Client: The target is a DinB family protein from Spirosoma: MTPDIPAGVDRLLSRYQAFADQIGPYSEATFREQPPGKWSVAEVVQHLYLSARPVARLVTGPREVLLAWGLAEKPSRSYAQLAVDYEKALDSGVKAPDGMVPRLTDISISRAELMERLLTVYQSVAAGVSGWSPAELDRYQMPHPALGKLTVREMIDFISIHTEHHQRLLPAG

The starting binder is a nanobody: QVQLQESGGGLVQAGGSLRLSCAASGSIFFDDDDGWYRQAPGKQREFVAISFFGETTGAGSVKGRFTISRDNAKNTVYLQMNSLEPEDTAVYYCNVFSDIGFYWGQGTQVTVSA

A model of the two together, with the target as the first chain:
Amino acid sequence: MTPDIPAGVDRLLSRYQAFADQIGPYSEATFREQPPGKWSVAEVVQHLYLSARPVARLVTGPREVLLAWGLAEKPSRSYAQLAVDYEKALDSGVKAPDGMVPRLTDISISRAELMERLLTVYQSVAAGVSGWSPAELDRYQMPHPALGKLTVREMIDFISIHTEHHQRLLPAG
Amino acid sequence: QVQLQESGGGLVQAGGSLRLSCAASGSIFFDDDDGWYRQAPGKQREFVAISFFGETTGAGSVKGRFTISRDNAKNTVYLQMNSLEPEDTAVYYCNVFSDIGFYWGQGTQVTVSA
Repeated sequence: MTPDIPAGVDRLLSRYQAFADQIGPYSEATFREQPPGKWSVAEVVQHLYLSARPVARLVTGPREVLLAWGLAEKPSRSYAQLAVDYEKALDSGVKAPDGMVPRLTDISISRAELMERLLTVYQSVAAGVSGWSPAELDRYQMPHPALGKLTVREMIDFISIHTEHHQRLLPAG
Repeated sequence: QVQLQESGGGLVQAGGSLRLSCAASGSIFFDDDDGWYRQAPGKQREFVAISFFGETTGAGSVKGRFTISRDNAKNTVYLQMNSLEPEDTAVYYCNVFSDIGFYWGQGTQVTVSA
């Protein structure tokens, strides 16, 4: 009998906490300064929010919406394999879609507000899948701009992978 | 108080087009996760279309005839409906996901005559 694997929501919330802990000691200047050719920390926070919000909508909304992309025909990849696939996609030059690019008007609010919006959207993802069976997590899918169609399980794991990716790129504390 | 207001409904002949508008007030922002639903008389509300990562994804029943667009300066989302059929007759609702859940508009009637 194959064991049922729960959604990676504990990891998702732990990745948020690790990310928030790194940002907490930053000066306001470090948080806001935009390095040449790079996003500021504030812009990274907003980017992560924009990336997760559509997922939160789908998992908290009617599941029938997901049928627009059909049901998954392949099993969910492990977290580790999905992380490898994401790194390969980045190496190929994949760029964020326009809707995930932070806008200067979106980041004019305080650091506290930006971080609270990010926490709230990650919590919405966790709450939205709380009633899903392991089988449902592997059955429904949605498109990812860089990775093609991902199961709901994979998309939740992706949010953690994506958070960790951008955390590695933040300035030293 | 956060509110959504649909407009642009009305009577149109089969084959025609309409553009519905959904204007938001308060702290709601339209950010690539807006949706449209409809309810025909005697039926349950059904999914029509969402914007997802910058692209419209629609239910099979609308098969690419409907497109979502937005004007962030006006805090307004649009549903462009083309090649309308009598089966598209329904009250149309916009739907927005915000920080604490879903918000629904009041609805606008679309009637497609044969």

Where do they meet?

Consultant: Mainly along the target helix carrying Arg53, Pro54 and Arg57, with Trp69, Met100 and Pro143 nearby. Numbering is sequential along each chain, without an antibody scheme. All structures and binding effects here are model predictions, not experimental findings.

Client: What would you expect the binder swaps p.Asp32Asn + p.Phe102Glu to do to binding?

Consultant: Probably weaken it. Asn32 in CDR1 settles against target Gly99, but Glu102 in CDR3 loses the ring's contacts with target Arg57, Thr60 and Gly61. Their separate effects are unknown.

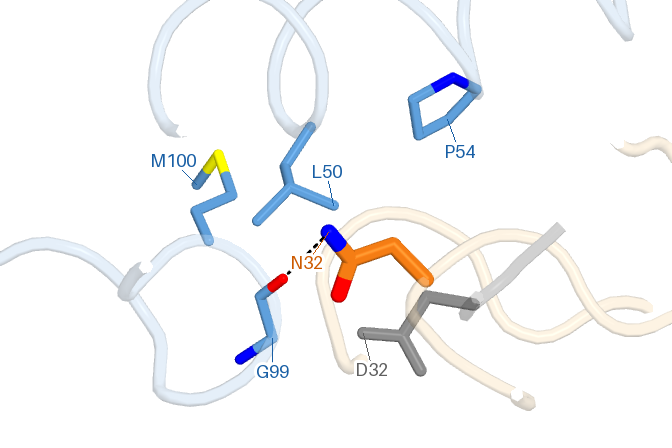
p.Asp32Asn near target Pro54 and Gly99, with the old side chain gray, the new orange and target residues blue. These views use one predicted model apiece and draw its polar contacts as dashes; some don't hold up in repeat predictions, and the text doesn't count them.

Client: Does p.Phe97Glu + p.Phe102His leave binding intact?

Consultant: No, it is predicted to impair it. Phe97 in CDR3 lies across target Arg53, Ala56 and Arg57, whereas Glu97 only grazes Arg57, and His102 finds no lasting contact. Opposite charge apparently cannot replace that packing. The start remains the running best.

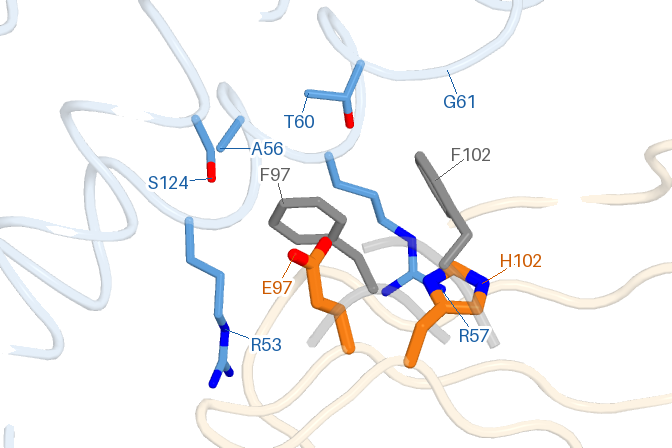
p.Phe97Glu + p.Phe102His beside target Arg53, Arg57 and Thr60.

Client: Briefly, p.Asp34Gly + p.Phe52Ile + p.Phe97Tyr + p.Phe102Trp and binding?

Consultant: A predicted improvement, and the new running best. Tyr97 and Trp102 keep rings against target Arg57 while adding hydrogen bonds to target Ser124 and Thr60 respectively, a plausible benefit. Ile52 in CDR2 retains target Pro54, Leu58 and Trp69, and position 34 stays marginal. No swap earns sole credit.

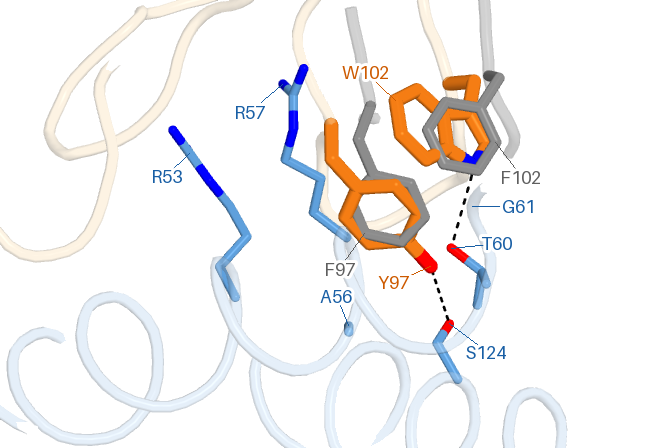
p.Phe97Tyr + p.Phe102Trp beside target Arg57, Thr60 and Ser124.

Client: Is the p.Ile50Glu + p.Phe53Trp candidate worse at binding than the running best?

Consultant: No, the predictions are comparable, so neither swap stays. In CDR2, Glu50 replaces packing on target Arg57 with a salt bridge and hydrogen-bonds to target Trp69. Trp53 covers target Pro54, Met100 and Pro143 as phenylalanine does, trading contacts around the edges.

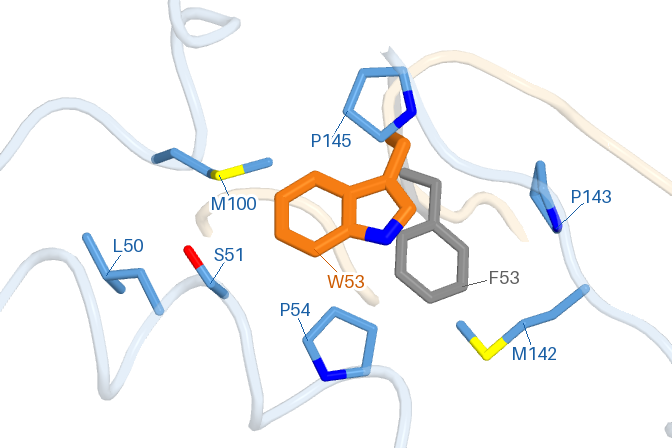
p.Phe53Trp among target Pro54, Met100 and Pro143.

Client: How would p.Ile52Val + p.Trp102His change engagement with the target?

Consultant: Expect little change, and the running best stands. The shorter Val52 loses target Pro54. His102 preserves the hydrogen bond to target Thr60 and adds one to the target's Arg57 backbone, so a smaller ring seems acceptable here.

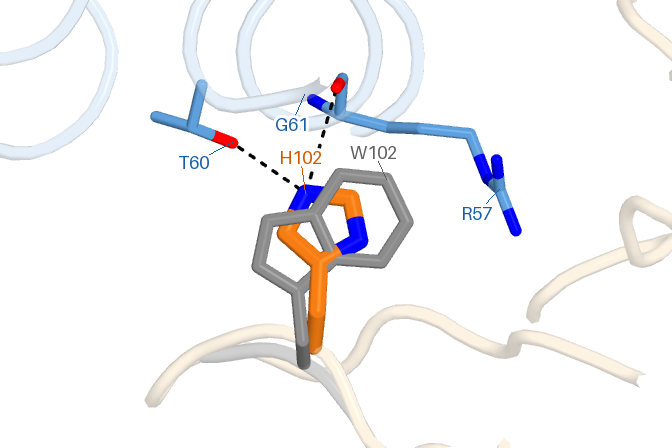
p.Trp102His beside target Arg57, Thr60 and Gly61.

Client: Does p.Ile50Leu + p.Tyr97Asn make this a weaker binder?

Consultant: Yes, much weaker in the predictions. Leu50 still meets target Arg57, but Asn97 hardly reaches the helix and loses the bonds to target Arg53 and Ser124. The missing ring is the likelier cause.

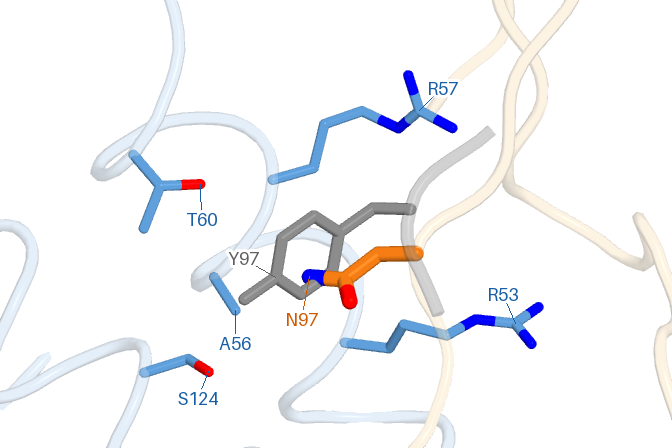
p.Tyr97Asn facing target Ala56, Arg57 and Ser124.

Client: What do you expect from p.Ile50Phe + p.Val96Leu?

Consultant: Probably far weaker binding. Phe50 extends beyond target Arg57 to Leu58, Val65 and Trp69, while position 96 in CDR3 remains peripheral. These contacts don't explain the drop, and touching more need not mean fitting better.

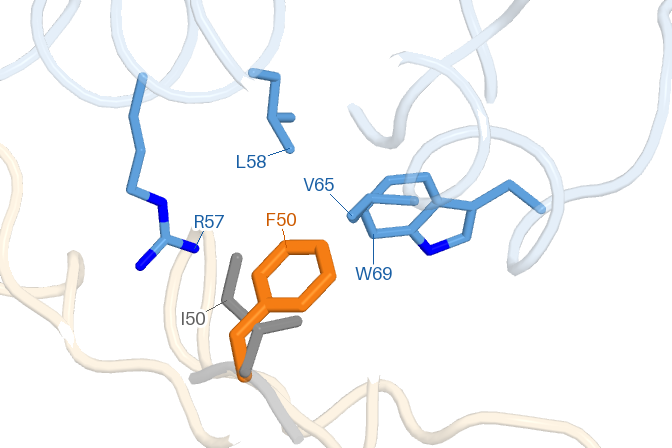
p.Ile50Phe among target Arg57, Leu58, Val65 and Trp69.

Client: Does binding survive p.Asp32Asn + p.Ile100Ala?

Consultant: Yes, and it is predicted to improve, making this the running best. Asn32 keeps its packing on target Pro54 and Gly99 and adds hydrogen bonds to target Arg53 and the Leu50 backbone. An amide can donate to a backbone carbonyl, which charged aspartate cannot. That may help, though Ala100 in CDR3 also arrives, shedding a faint contact with target Thr120.

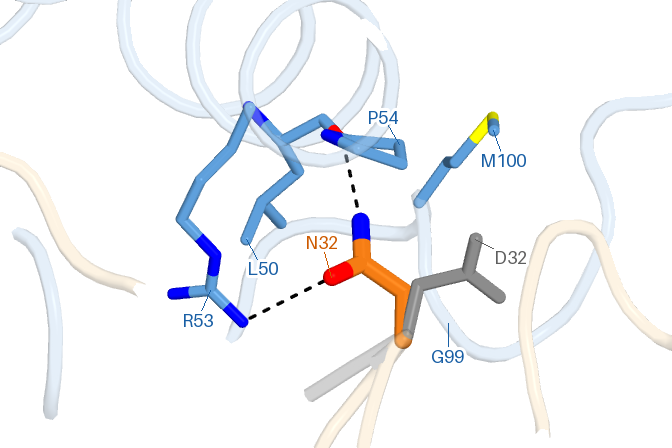
p.Asp32Asn beside target Leu50, Arg53 and Gly99.

Client: In brief, p.Phe29Ile + p.Phe53Trp?

Consultant: No appreciable predicted effect, so neither is kept. Ile29 in CDR1 still rests on target Arg103. Trp53 gives up target Val55 and Leu58 but reaches His144 and Pro145, suggesting this patch accepts either ring.

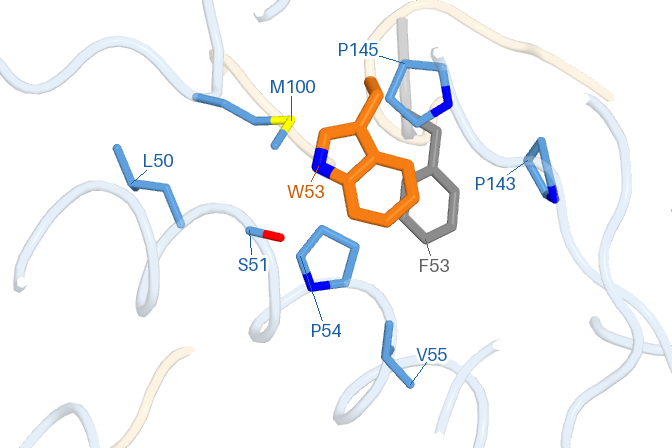
p.Phe53Trp near target Pro54, Met100 and Pro145.

Client: Does p.Asp31Ala + p.Ser98Ala bind worse than the running best?

Consultant: No, it is predicted to bind better and takes over. Asp31 in CDR1 forms salt bridges with target Arg53 and Arg103 but sits close to the negative target Asp106. Ala31 instead nestles against target Leu50 and Gly99, and relief from repulsion may outweigh the lost bridges. Position 98 in CDR3 stays at the fringe, though its share is unresolved.

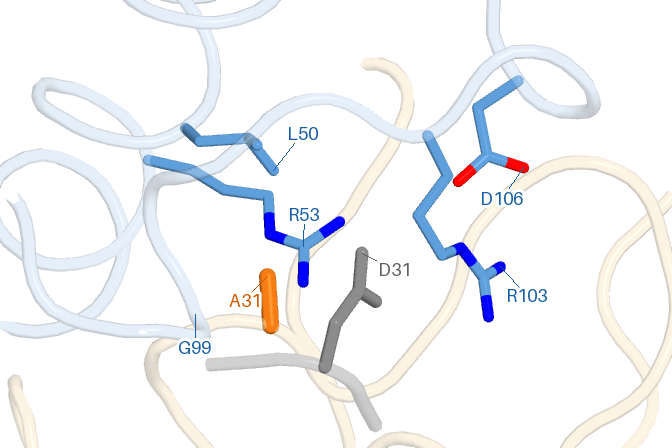
p.Asp31Ala among target Leu50, Arg53, Arg103 and Asp106.

Client: How would engagement respond to p.Asn32Thr + p.Gly34Lys?

Consultant: It is expected to weaken. Thr32 loses the amide's hydrogen bonds to the target backbone at Leu50 and Gly99, perhaps for lack of reach. Lys34, like glycine, only brushes target Arg57.

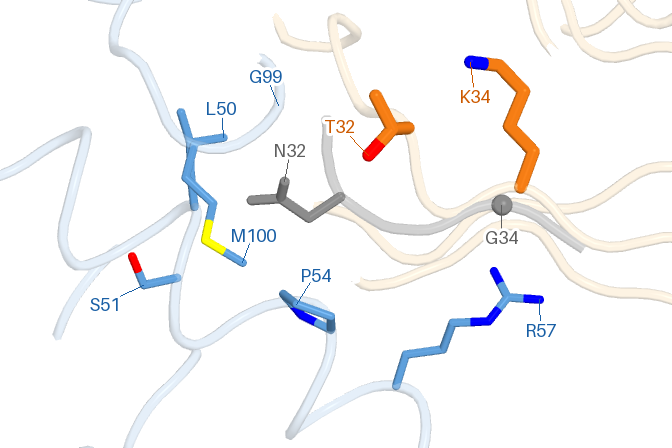
p.Asn32Thr + p.Gly34Lys near target Leu50, Arg57 and Gly99.

Client: Does p.Ile50Leu + p.Phe53Asp + p.Thr57Asn + p.Asn95Asp weaken the binder?

Consultant: Yes, the predicted loss is large. Asp53 abandons the packing on target Pro54, Met100 and Pro145, a greasy surface probably ill suited to charge. Leu50 loses target Val65, and Asn57 in CDR2 loses a bond to the target's Ala68 backbone. Asp95 in CDR3 trades hydrogen bonds to target Arg57 for a salt bridge. Any could contribute.

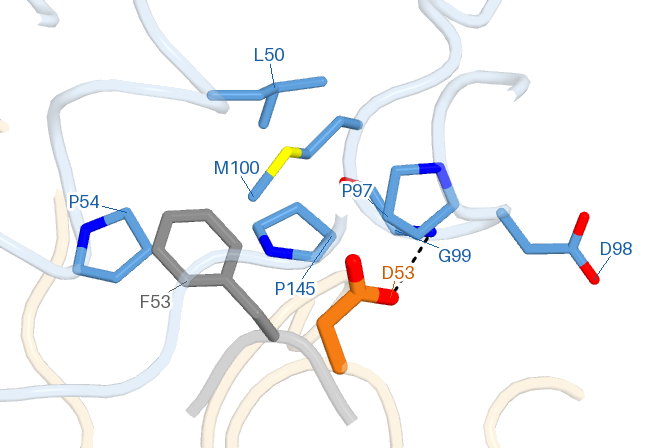
p.Phe53Asp near target Pro54, Met100 and Pro145.

Client: What should p.Phe29Arg + p.Thr57Gly + p.Ala98His + p.Gly101Arg do to binding?

Consultant: Probably little, so the running best holds. Arg29 pairs with target Asp106 but approaches the positive target Arg103. His98 gains hydrogen bonds to target Tyr49 and Arg53, Gly57 largely releases target Ala68 and Trp69, and Arg101 makes no stable contact. Gains and losses may cancel.

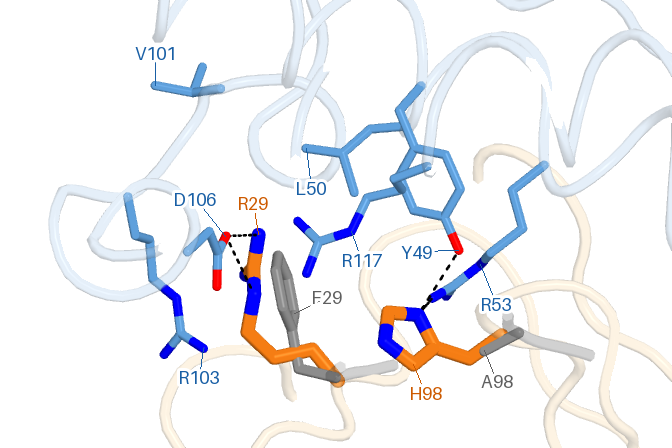
p.Phe29Arg + p.Ala98His near target Tyr49, Arg103 and Asp106.

Client: Is binding preserved with p.Phe53Met + p.Tyr97Leu?

Consultant: No, it is predicted to suffer badly. Met53 keeps target Pro54 but leaves Met100 and Pro145. Leu97 keeps target Ala56 and Arg57 but loses Thr60 and Ser124. Hydrophobicity alone seems insufficient in at least one of these ring positions.

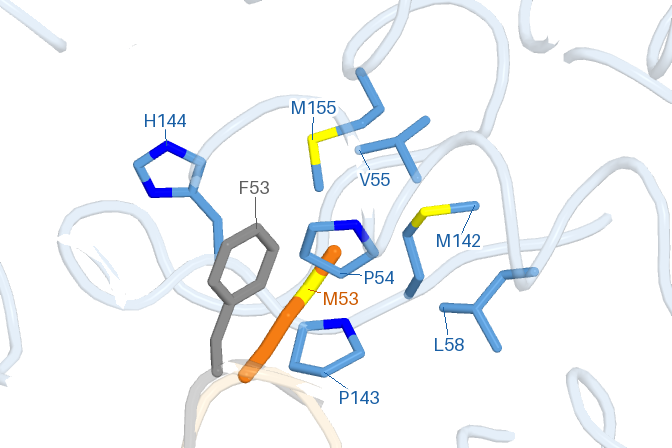
p.Phe53Met near target Pro54, Val55 and Pro143.

Client: The short answer on p.Phe29Tyr + p.Trp102Asp?

Consultant: No real change is predicted, and neither carries forward. Tyr29 keeps target Arg103 but loses Leu50 and Asp106. Asp102 forfeits the packing on target Arg57 and Gly61, so that ring appears dispensable in this design.

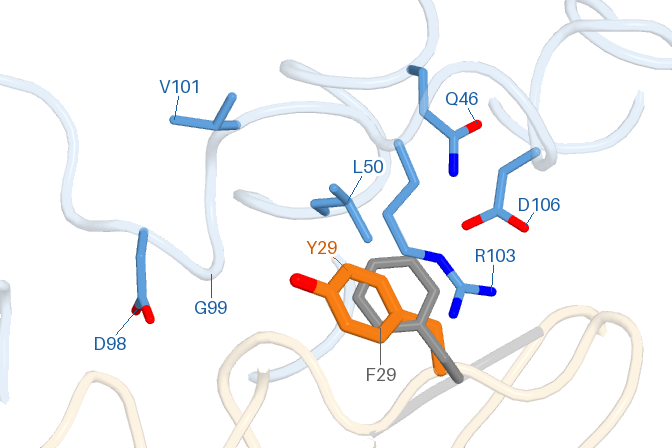
p.Phe29Tyr near target Leu50, Arg103 and Asp106.

Client: Is p.Phe29Leu + p.Asn95Asp a worse binder than the running best?

Consultant: Yes, it is modelled as worse. Leu29 loses target Arg103, Asp95 again exchanges hydrogen bonds to target Arg57 for a salt bridge, and binder Tyr97 no longer packs against target Ser124. Since position 29 tolerates other swaps, I suspect Asp95, whose charge may be costly to bury.

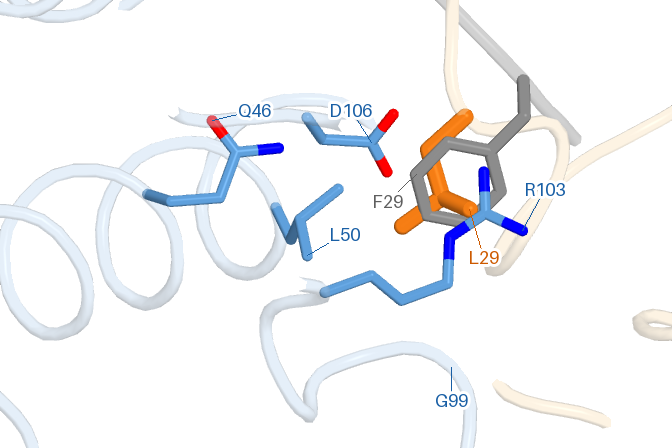
p.Phe29Leu near target Leu50, Arg103 and Asp106.

Client: How would p.Ile28Val + p.Glu55Trp + p.Gly58Pro + p.Tyr97Gly alter engagement?

Consultant: It is predicted to weaken sharply. Gly97 has no side chain to cover the target from Ala56 to Ser124, a likely cause. In CDR2, Trp55 loses target Trp69 and Pro58 may constrain the backbone. Position 28 stays out of contact.

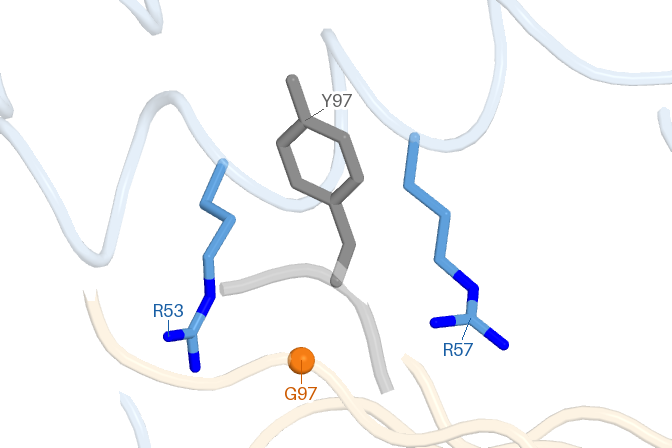
p.Tyr97Gly near target Arg53 and Arg57, with the old binder overlaid on the new pose.

Client: Does p.Asp33Gly + p.Gly58Tyr make binding weaker?

Consultant: Yes, far weaker by prediction, and the binder shifts on the target. Gly33 in CDR1 loses salt bridges to target Arg53 and Arg57, which plausibly anchor the loop. Tyr58 finds no lasting contact, but replacing that glycine may also matter.

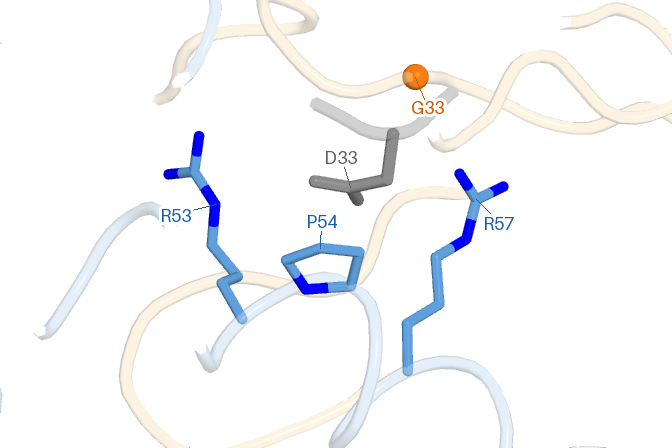
p.Asp33Gly beside target Arg53, Pro54 and Arg57.

Client: Which design comes out best overall?

Consultant: The one carrying p.Asp31Ala + p.Asp32Asn + p.Asp34Gly + p.Phe52Ile + p.Phe97Tyr + p.Ser98Ala + p.Ile100Ala + p.Phe102Trp. It is predicted to bind far better than the start, with a confidently modelled interface.

Its sequence is: QVQLQESGGGLVQAGGSLRLSCAASGSIFFANDGGWYRQAPGKQREFVAISIFGETTGAGSVKGRFTISRDNAKNTVYLQMNSLEPEDTAVYYCNVYADAGWYWGQGTQVTVSA

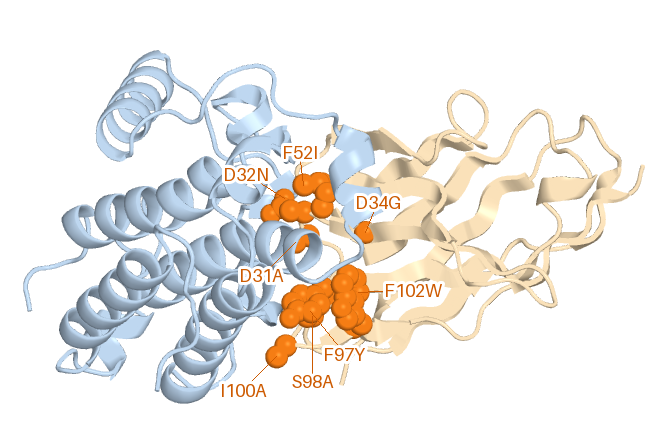
The whole final complex, with the target pale blue, the binder pale orange and side chains differing from the start as orange spheres.

Client: So what does this target want from a binder?

Consultant: The predictions favor surrounding its Arg53 to Arg57 stretch with rings and well-placed polar groups, though grouped swaps make each assignment an inference. Binder position 97 prefers an aromatic, with tyrosine reaching target Ser124. Binder position 53 suits phenylalanine or tryptophan over target Pro54 and Met100, and isoleucines at 50 and 52 fit beside target Trp69.

In CDR1, they favor a small, neutral residue at 31, asparagine at 32 to bond with the target backbone, and aspartate at 33 between the target's arginines. Binder positions 29 and 102 are more forgiving.

They argue against losing the rings at binder positions 53 and 97, putting leucine or phenylalanine at 50, or replacing binder Gly58. Nor does a positive patch welcome every acid: near target Arg57, the predictions favor neutral Asn95 over aspartate.